# Side chain by side chain: a minibinder against an avian Gag P30 protein

Our target is a core shell protein containing a Gag P30 domain, from Neognathae, the group that includes most living birds.

Here is its sequence: MAPLREAVGPQGDRVMVKVPFSPNDLMIWKQSAGSYREDPDRTARVVKMVIKTQNPDWNDLQVLLDTLMDSTEKEMVLRAMTEKAGEMIRLRVADGTRNELVPREDPEWDPNTARGHQALKEYQELLIEGVRTGIPKTVNWSKLYSVKQEKNESPSAFLERLKETARRYTSLEVEGEAGRLQLALIFMGQSQEDIRKKLQKLEGEDTRNLEKLLEVAWKVYNNREKESVRKQQASMLAVLQQAVGRGNGRGRARGRGGFGRGRGGGQVRLGYDQCALCKNKGHWKNECPLNSGIGIPRQFGNSTAEVAQALVMGEYQNQS

And here is our starting design, a 64-residue minibinder: GKEEKKKRDLKEMLLVLRRMSNNFVEPFEEALDEGDKEDMIELIEAFGRIFSLMFKMMKETVKS

This is the structural model for those sequences.
Amino acid sequence: MAPLREAVGPQGDRVMVKVPFSPNDLMIWKQSAGSYREDPDRTARVVKMVIKTQNPDWNDLQVLLDTLMDSTEKEMVLRAMTEKAGEMIRLRVADGTRNELVPREDPEWDPNTARGHQALKEYQELLIEGVRTGIPKTVNWSKLYSVKQEKNESPSAFLERLKETARRYTSLEVEGEAGRLQLALIFMGQSQEDIRKKLQKLEGEDTRNLEKLLEVAWKVYNNREKESVRKQQASMLAVLQQAVGRGNGRGRARGRGGFGRGRGGGQVRLGYDQCALCKNKGHWKNECPLNSGIGIPRQFGNSTAEVAQALVMGEYQNQS
Amino acid sequence: GKEEKKKRDLKEMLLVLRRMSNNFVEPFEEALDEGDKEDMIELIEAFGRIFSLMFKMMKETVKS
């Protein structure tokens, strides 16, 4: 439901009319944005989406900001907007005063006039940028370079975790040429060993192509299950052959073959029924008592809980 | 042509290398000042792998 919608005026002409935000939509967007301080870029993506789909006026944007952040955070956003407006005026990219571009009180812009429409549009663009830059990041590159692919983490999940860490803790331009090259290097260097070995064999332009790196990584990742099943089957067959061979008088062949999976200290192989997290048997990682921070809290026990599940889906890959 | 692209690619790799060096030095000095041996080792291992990949990529580009 959009705050400003095209409608038919009294004379049959097309006009913009105001439709208020629904309380349900505001709640969905608040849940989608999460904490502004903890992830300003996530909140900025929600604000951008709302602006693009709802075409909100000045008052609607105040309601949106008041919903998504506290008053201190909102003031930081407004200050960032005002500074950007001042820069634009100095560079002669925009006309007027800072207060005309970023009014603190309802400017009563008429969306049905060219001037009002343009003023609102400029404010909307300033707001998206102000939300993104309103909170200074505490830069910590160590957080990014410490990210390693987890044993059962898919290559795509790993790359997304790298991107999110980069957005949260660094100034890395995730979508830029240099940033994508840096991500490719980290991805290749911090993938699990079997994937890393395969990626190191790539040459030329492929080594800088994240999409190609993902393709190769996925082939290795998908092959792991097939290799695990083959090894388990071979181990079981070796045990059966040992039992038959002893009755046949044949000497102990390579008795270490299927059983010797425990060789070489640093490699830990999980048993079929062993939890990846605690190494105990009888449950999977998603059922582990130590896995308290992975799932969506079940505290959303109403239609809001269904919205929370959709919220997790809604943040996934819309990077535009 | 090809030589101009190669030069541009190498210049981009040098930019990233300079950035990565700075990204290593600062947190390593912090870990050193705090006596955090495990963090220092993790940084050396991670950057060792990543620098090795960067140098391999640069060598291939020079040879191409």

The site is mostly helical. The target's L181, L185, I186 and M188 form a hydrophobic stretch, with Q182 and Q190 adding polar groups. Another target helix supplies W141 and Y145, and the segment from R196 to R208 brings several charges. The binder meets this surface with two helices.

We compare each variant with the running best. The structures and binding effects are all model predictions, so experiments might show something different.

## E42S/L53F

The way I see it, E42S/L53F is a predicted gain for binding. Both replacements sit on the binder's second helix. L53 rests against the target's M188, whereas F53 also reaches G189, R196, L199 and Q200. The binder's E42 only grazes the target's S146, and S42 makes no lasting contact.

My inference is that the broad ring covers surface that leucine leaves open, although the pair does not isolate its contribution. We carry both replacements forward.

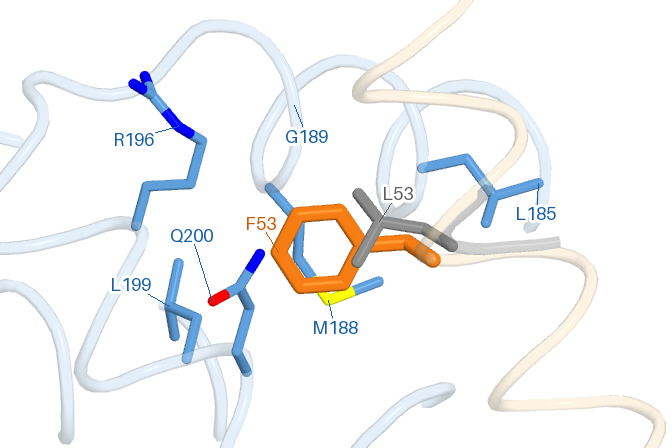
L53F, with the old side chain in gray, the new one in orange, and target residues including M188, R196 and L199 in blue. Each close-up shows one of several predicted models, with close polar atoms joined by dashes; the description keeps to bonds found in a majority of the models.

## D39M/M54L

The predicted binding verdict on D39M/M54L: improved. On the second helix, D39 brushes the target's S142, and M39 brushes S142 and S146. At binder position 54, methionine and leucine both lie against the target's L185.

Leucine is less flexible and may be easier to hold in place, but these similar contacts do not explain the gain. This variant becomes the running best.

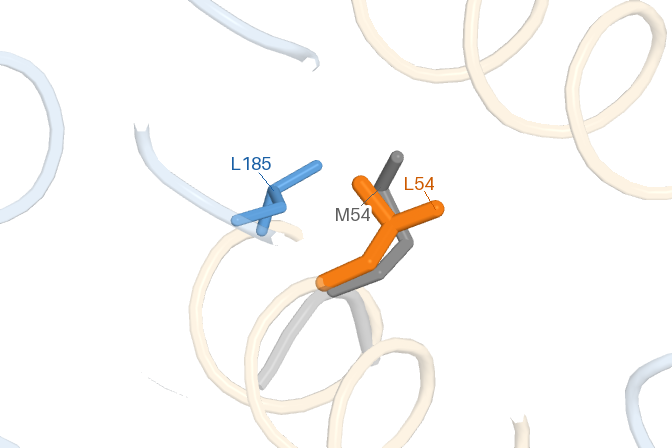
M54L beside the target's L185, with the old binder laid onto the new pose.

## E12L/M13R

E12L/M13R has essentially no effect on predicted binding. We are now on the first helix. L12 keeps contact with the target's E177 and L181 and avoids the like-charge pairing with E177, but gives up a salt bridge to R208. M13 leans on that same target arginine, whereas R13 puts a positive charge near it.

Benefits and costs may cancel here. The running best stays.

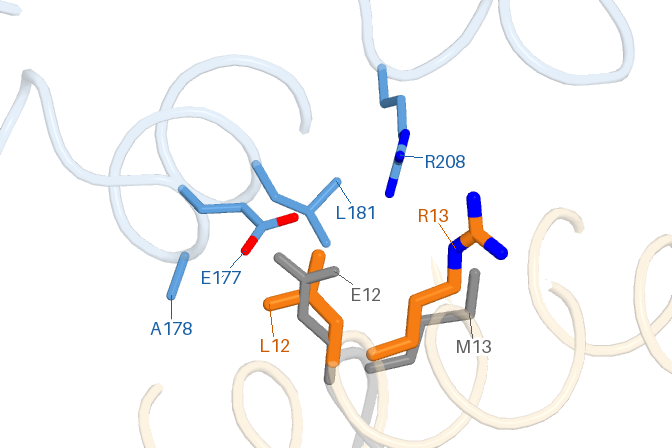
E12L/M13R with the target's E177, A178, L181 and R208.

## D9L/F51A

Going by the predictions, D9L/F51A appears to be neutral. D9, on the first helix, forms a salt bridge with the target's R208 but also sits near the negative E205. Leucine exchanges both the attraction and the repulsion for packing against R208, plausibly an even trade.

On the second helix, neither F51 nor A51 holds a steady contact with the target. We keep neither replacement.

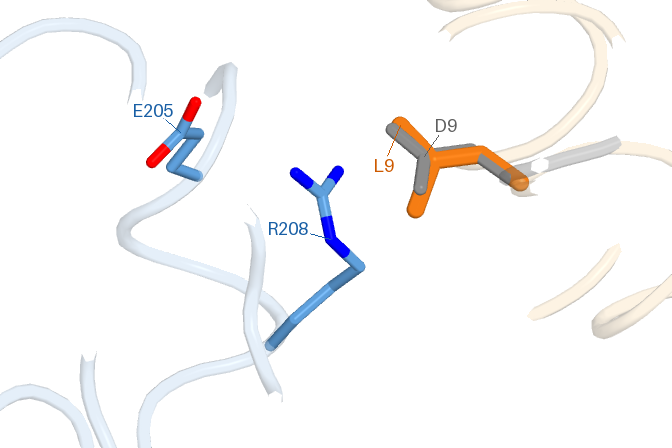
D9L with the target's E205 and R208.

## E12Y/M39Y

What E12Y/M39Y does to modelled binding, relative to the running best, is reduce it sharply. The binder's E12 touches the target's E177 and L181 and pairs with R208, while Y12 finds no stable partner. Nearby, the binder's V16 also loses L181. Y39 does gain a hydrogen bond to the target's S142.

I suspect that tyrosine fits poorly at position 12, but either replacement could be responsible. We leave both behind.

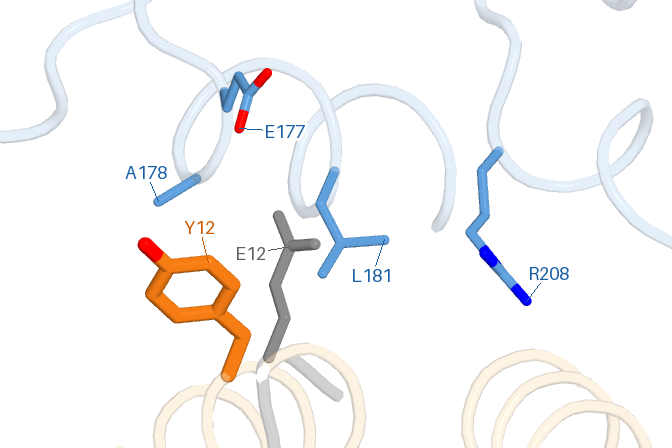
E12Y with the target's E177, A178, L181 and R208.

## R49M

Predicted binding after R49M is worse than that of the running best. R49, on the second helix, lies near the target's positive K148 and R196, so you might expect removing its charge to help. But it also hydrogen-bonds to the target's Q190 and the backbone of G189.

Methionine preserves the packing against G189 and R196 and loses those bonds, which suggests they are worth more than the repulsion costs. R49 stays.

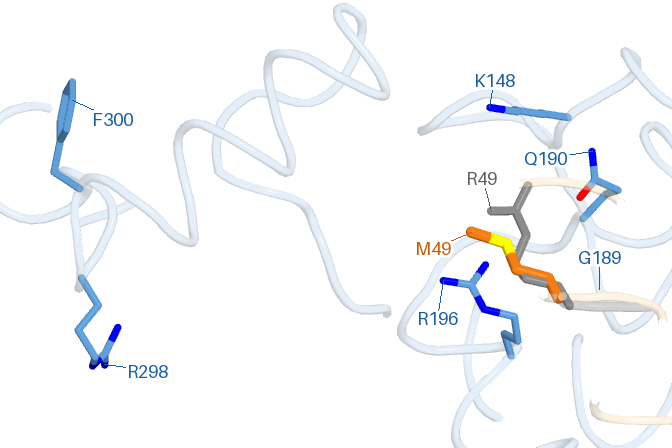
R49M among target residues including K148, G189, Q190 and R196.

## D9E/F53I

As I read it, D9E/F53I is a loss for predicted binding. The binder's E9 remains near the target's negative E205 and touches R208, but without aspartate's salt bridge. I53 contacts the target's L185 and M188, letting go of G189, R196, L199 and Q200.

The shorter, branched side chain probably cannot span what the ring does, though the missing salt bridge may matter too. Neither replacement goes forward.

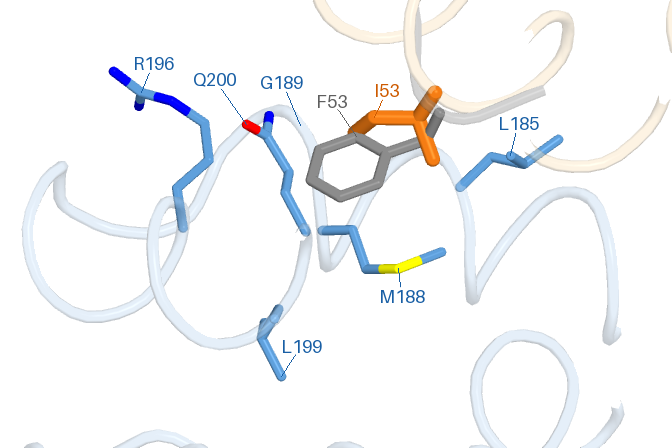
F53I with the target's L185, M188, G189, R196, L199 and Q200.

## N23Q

The computed binding verdict on N23Q: greatly improved. In the running best, N23 on the first helix lies against the target's W141 and hydrogen-bonds to it. Q23 nestles against both W141 and Y145, and its hydrogen bonds go to the target's Y145 and Q182.

Glutamine offers the same amide on a chain one carbon longer, and that reach likely gives it better-placed partners. Here a single replacement earns the credit, and it joins the running best.

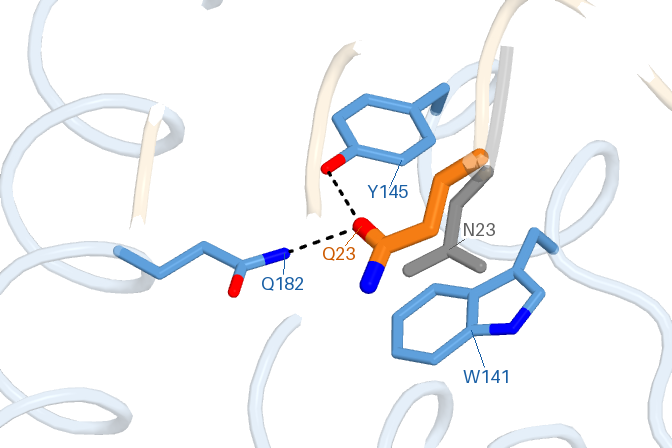
N23Q with the target's W141, Y145 and Q182.

## E12L/E60D

E12L/E60D leaves expected binding about where it is. Like E12, the binder's L12 contacts the target's E177, A178 and L181. It sheds the repulsion from E177 along with a hydrogen bond to the A178 backbone.

Near the end of the second helix, the shorter D60 draws back from the target's E203, giving up packing but easing a like-charge encounter. Both look like balanced trades, and we adopt neither.

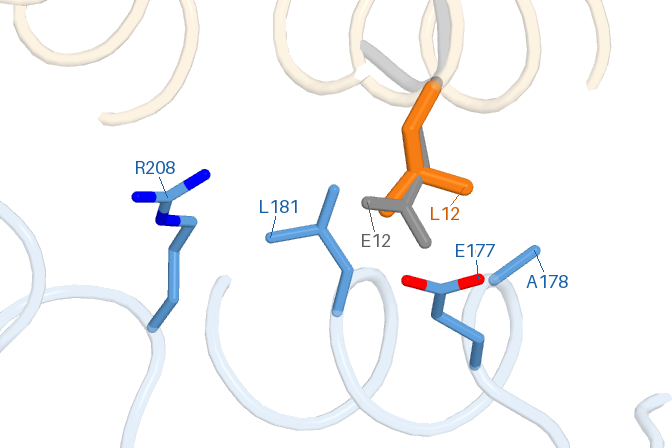
E12L with the target's E177, A178, L181 and R208.

## Q23E

In the predictions, Q23E appears to be neutral for binding. Glutamate has nearly the shape of glutamine, and it retains both the packing with the target's W141 and Y145 and the hydrogen bonds to Y145 and Q182.

I take this to mean that length and the ability to accept hydrogen bonds matter more here than charge. The running best keeps Q23.

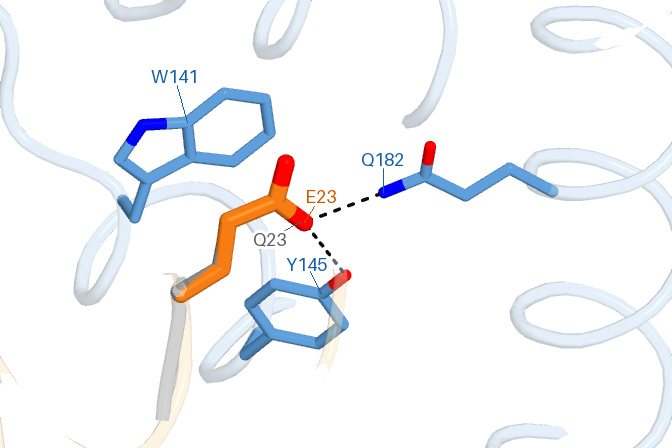
Q23E with the target's W141, Y145 and Q182.

## A46Q/F53M

What A46Q/F53M does to predicted binding is weaken it greatly. On the second helix, A46 only skims the target's Y145 and Q190, while Q46 presses against K148 and Q190. Meanwhile, the binder's R49 loses its hydrogen bond to Q190. M53 holds on to the target's M188 and Q200, but not G189, R196 or L199.

Glutamine may be crowding R49, methionine may be too slim to stand in for the ring, or both. The running best is unchanged.

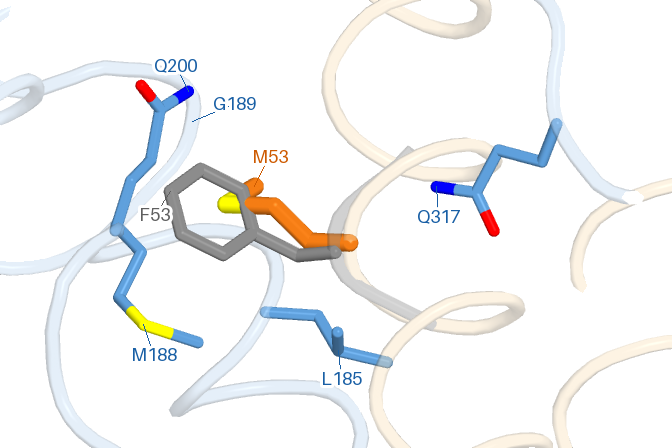
F53M with target residues including M188, G189 and Q200, with the old binder laid onto the new pose.

## Q23E/E60D

Computed binding after Q23E/E60D is on par with that of the running best. The binder's E23 again reproduces glutamine's contacts, and D60 again scarcely reaches the target's E203.

As in the other variant containing D60, the binder's K56 loses its hydrogen bond to the target's Q200 backbone, so that bond seems dispensable. We stay with Q23 and E60.

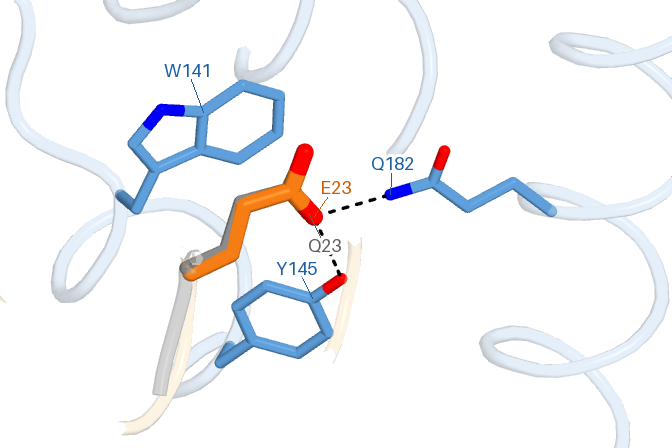
Q23E beside the target's W141, Y145 and Q182.

## F53H/L54K

To my eye, F53H/L54K is a large predicted loss for binding. The binder cannot be placed reliably on the target, so we have no new contacts to read.

We do know what is removed: F53 spans the patch around the target's M188 and L199, and L54 sits against L185. A more polar ring and a charged lysine are probably costly to bury there, though we cannot divide the blame. Both are set aside.

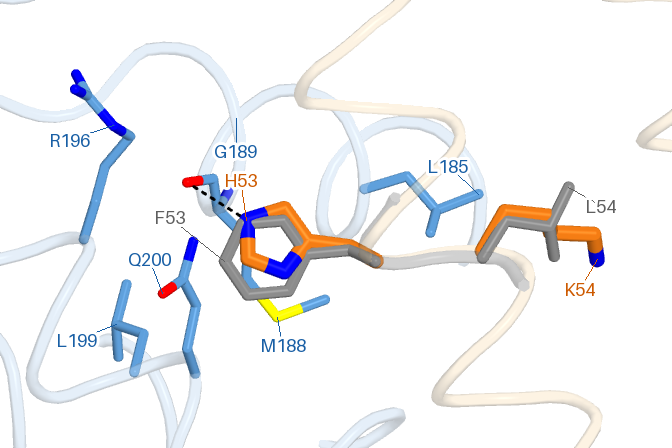
F53H/L54K with target residues including L185, M188 and L199.

## Q23I

The modelled binding verdict on Q23I: much worse. Isoleucine still touches the target's W141 and Y145, but its side chain cannot hydrogen-bond to Y145 or Q182. Along the same binder helix, E12, M13 and V16 also lose some packing.

Since glutamate is tolerated and the shorter asparagine fares much worse than glutamine, this position seems to need both reach and a polar tip. Q23 stays.

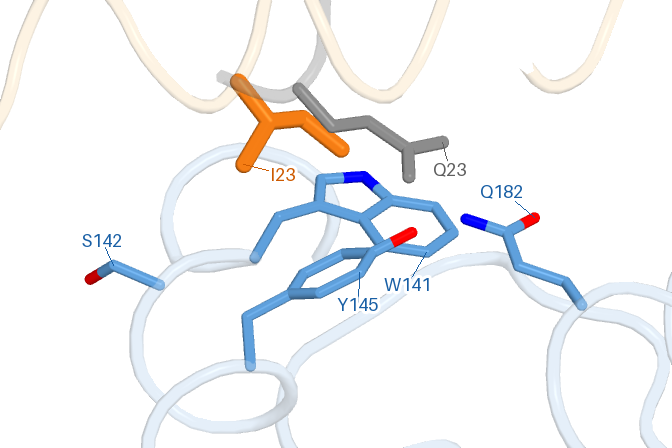
Q23I with the target's W141, S142, Y145 and Q182.

## N23Q/D39M/E42S/L53F/M54L together

The best design overall combines these replacements, and its predicted binding is far better than that of the start.

Its sequence is: GKEEKKKRDLKEMLLVLRRMSNQFVEPFEEALDEGDKEMMISLIEAFGRIFSFLFKMMKETVKS

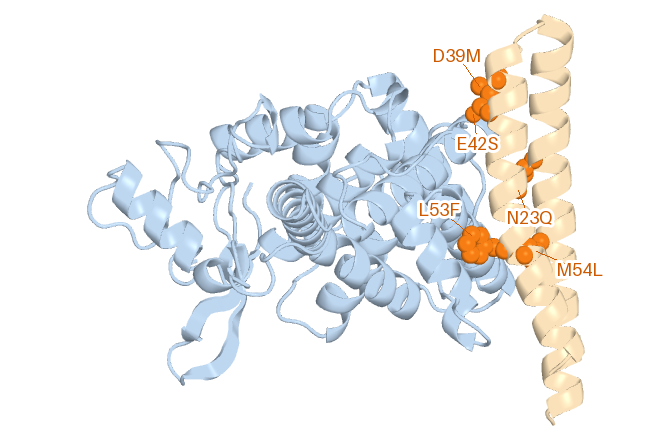
The whole final complex, with the target in pale blue, the binder in pale orange, and side chains that differ from the start as orange spheres.

So what does this target want from a binder? The clearest evidence comes from single replacements. At binder position 23, the predictions favor glutamine or glutamate, long enough to hydrogen-bond with the target's Y145 and Q182. At position 49, they favor arginine over methionine, apparently for its bonds to the target's G189 and Q190, despite the positive charges nearby.

From paired replacements, and so less certainly, they favor phenylalanine at binder position 53 and leucine at 54. These join the binder's V16, M20, I50 and M57 in covering the target's hydrophobic stretch. Binder positions 9, 12 and 60 look more forgiving, since variants with leucine at 9 or 12, or aspartate at 60, hold level.

The predictions argue against a short or nonpolar side chain at 23 and, more tentatively, against tyrosine at 12, glutamine at 46, a smaller or more polar residue at 53, and lysine at 54. What they favor overall is a well-covered hydrophobic center, flanked by polar side chains that can reach their partners.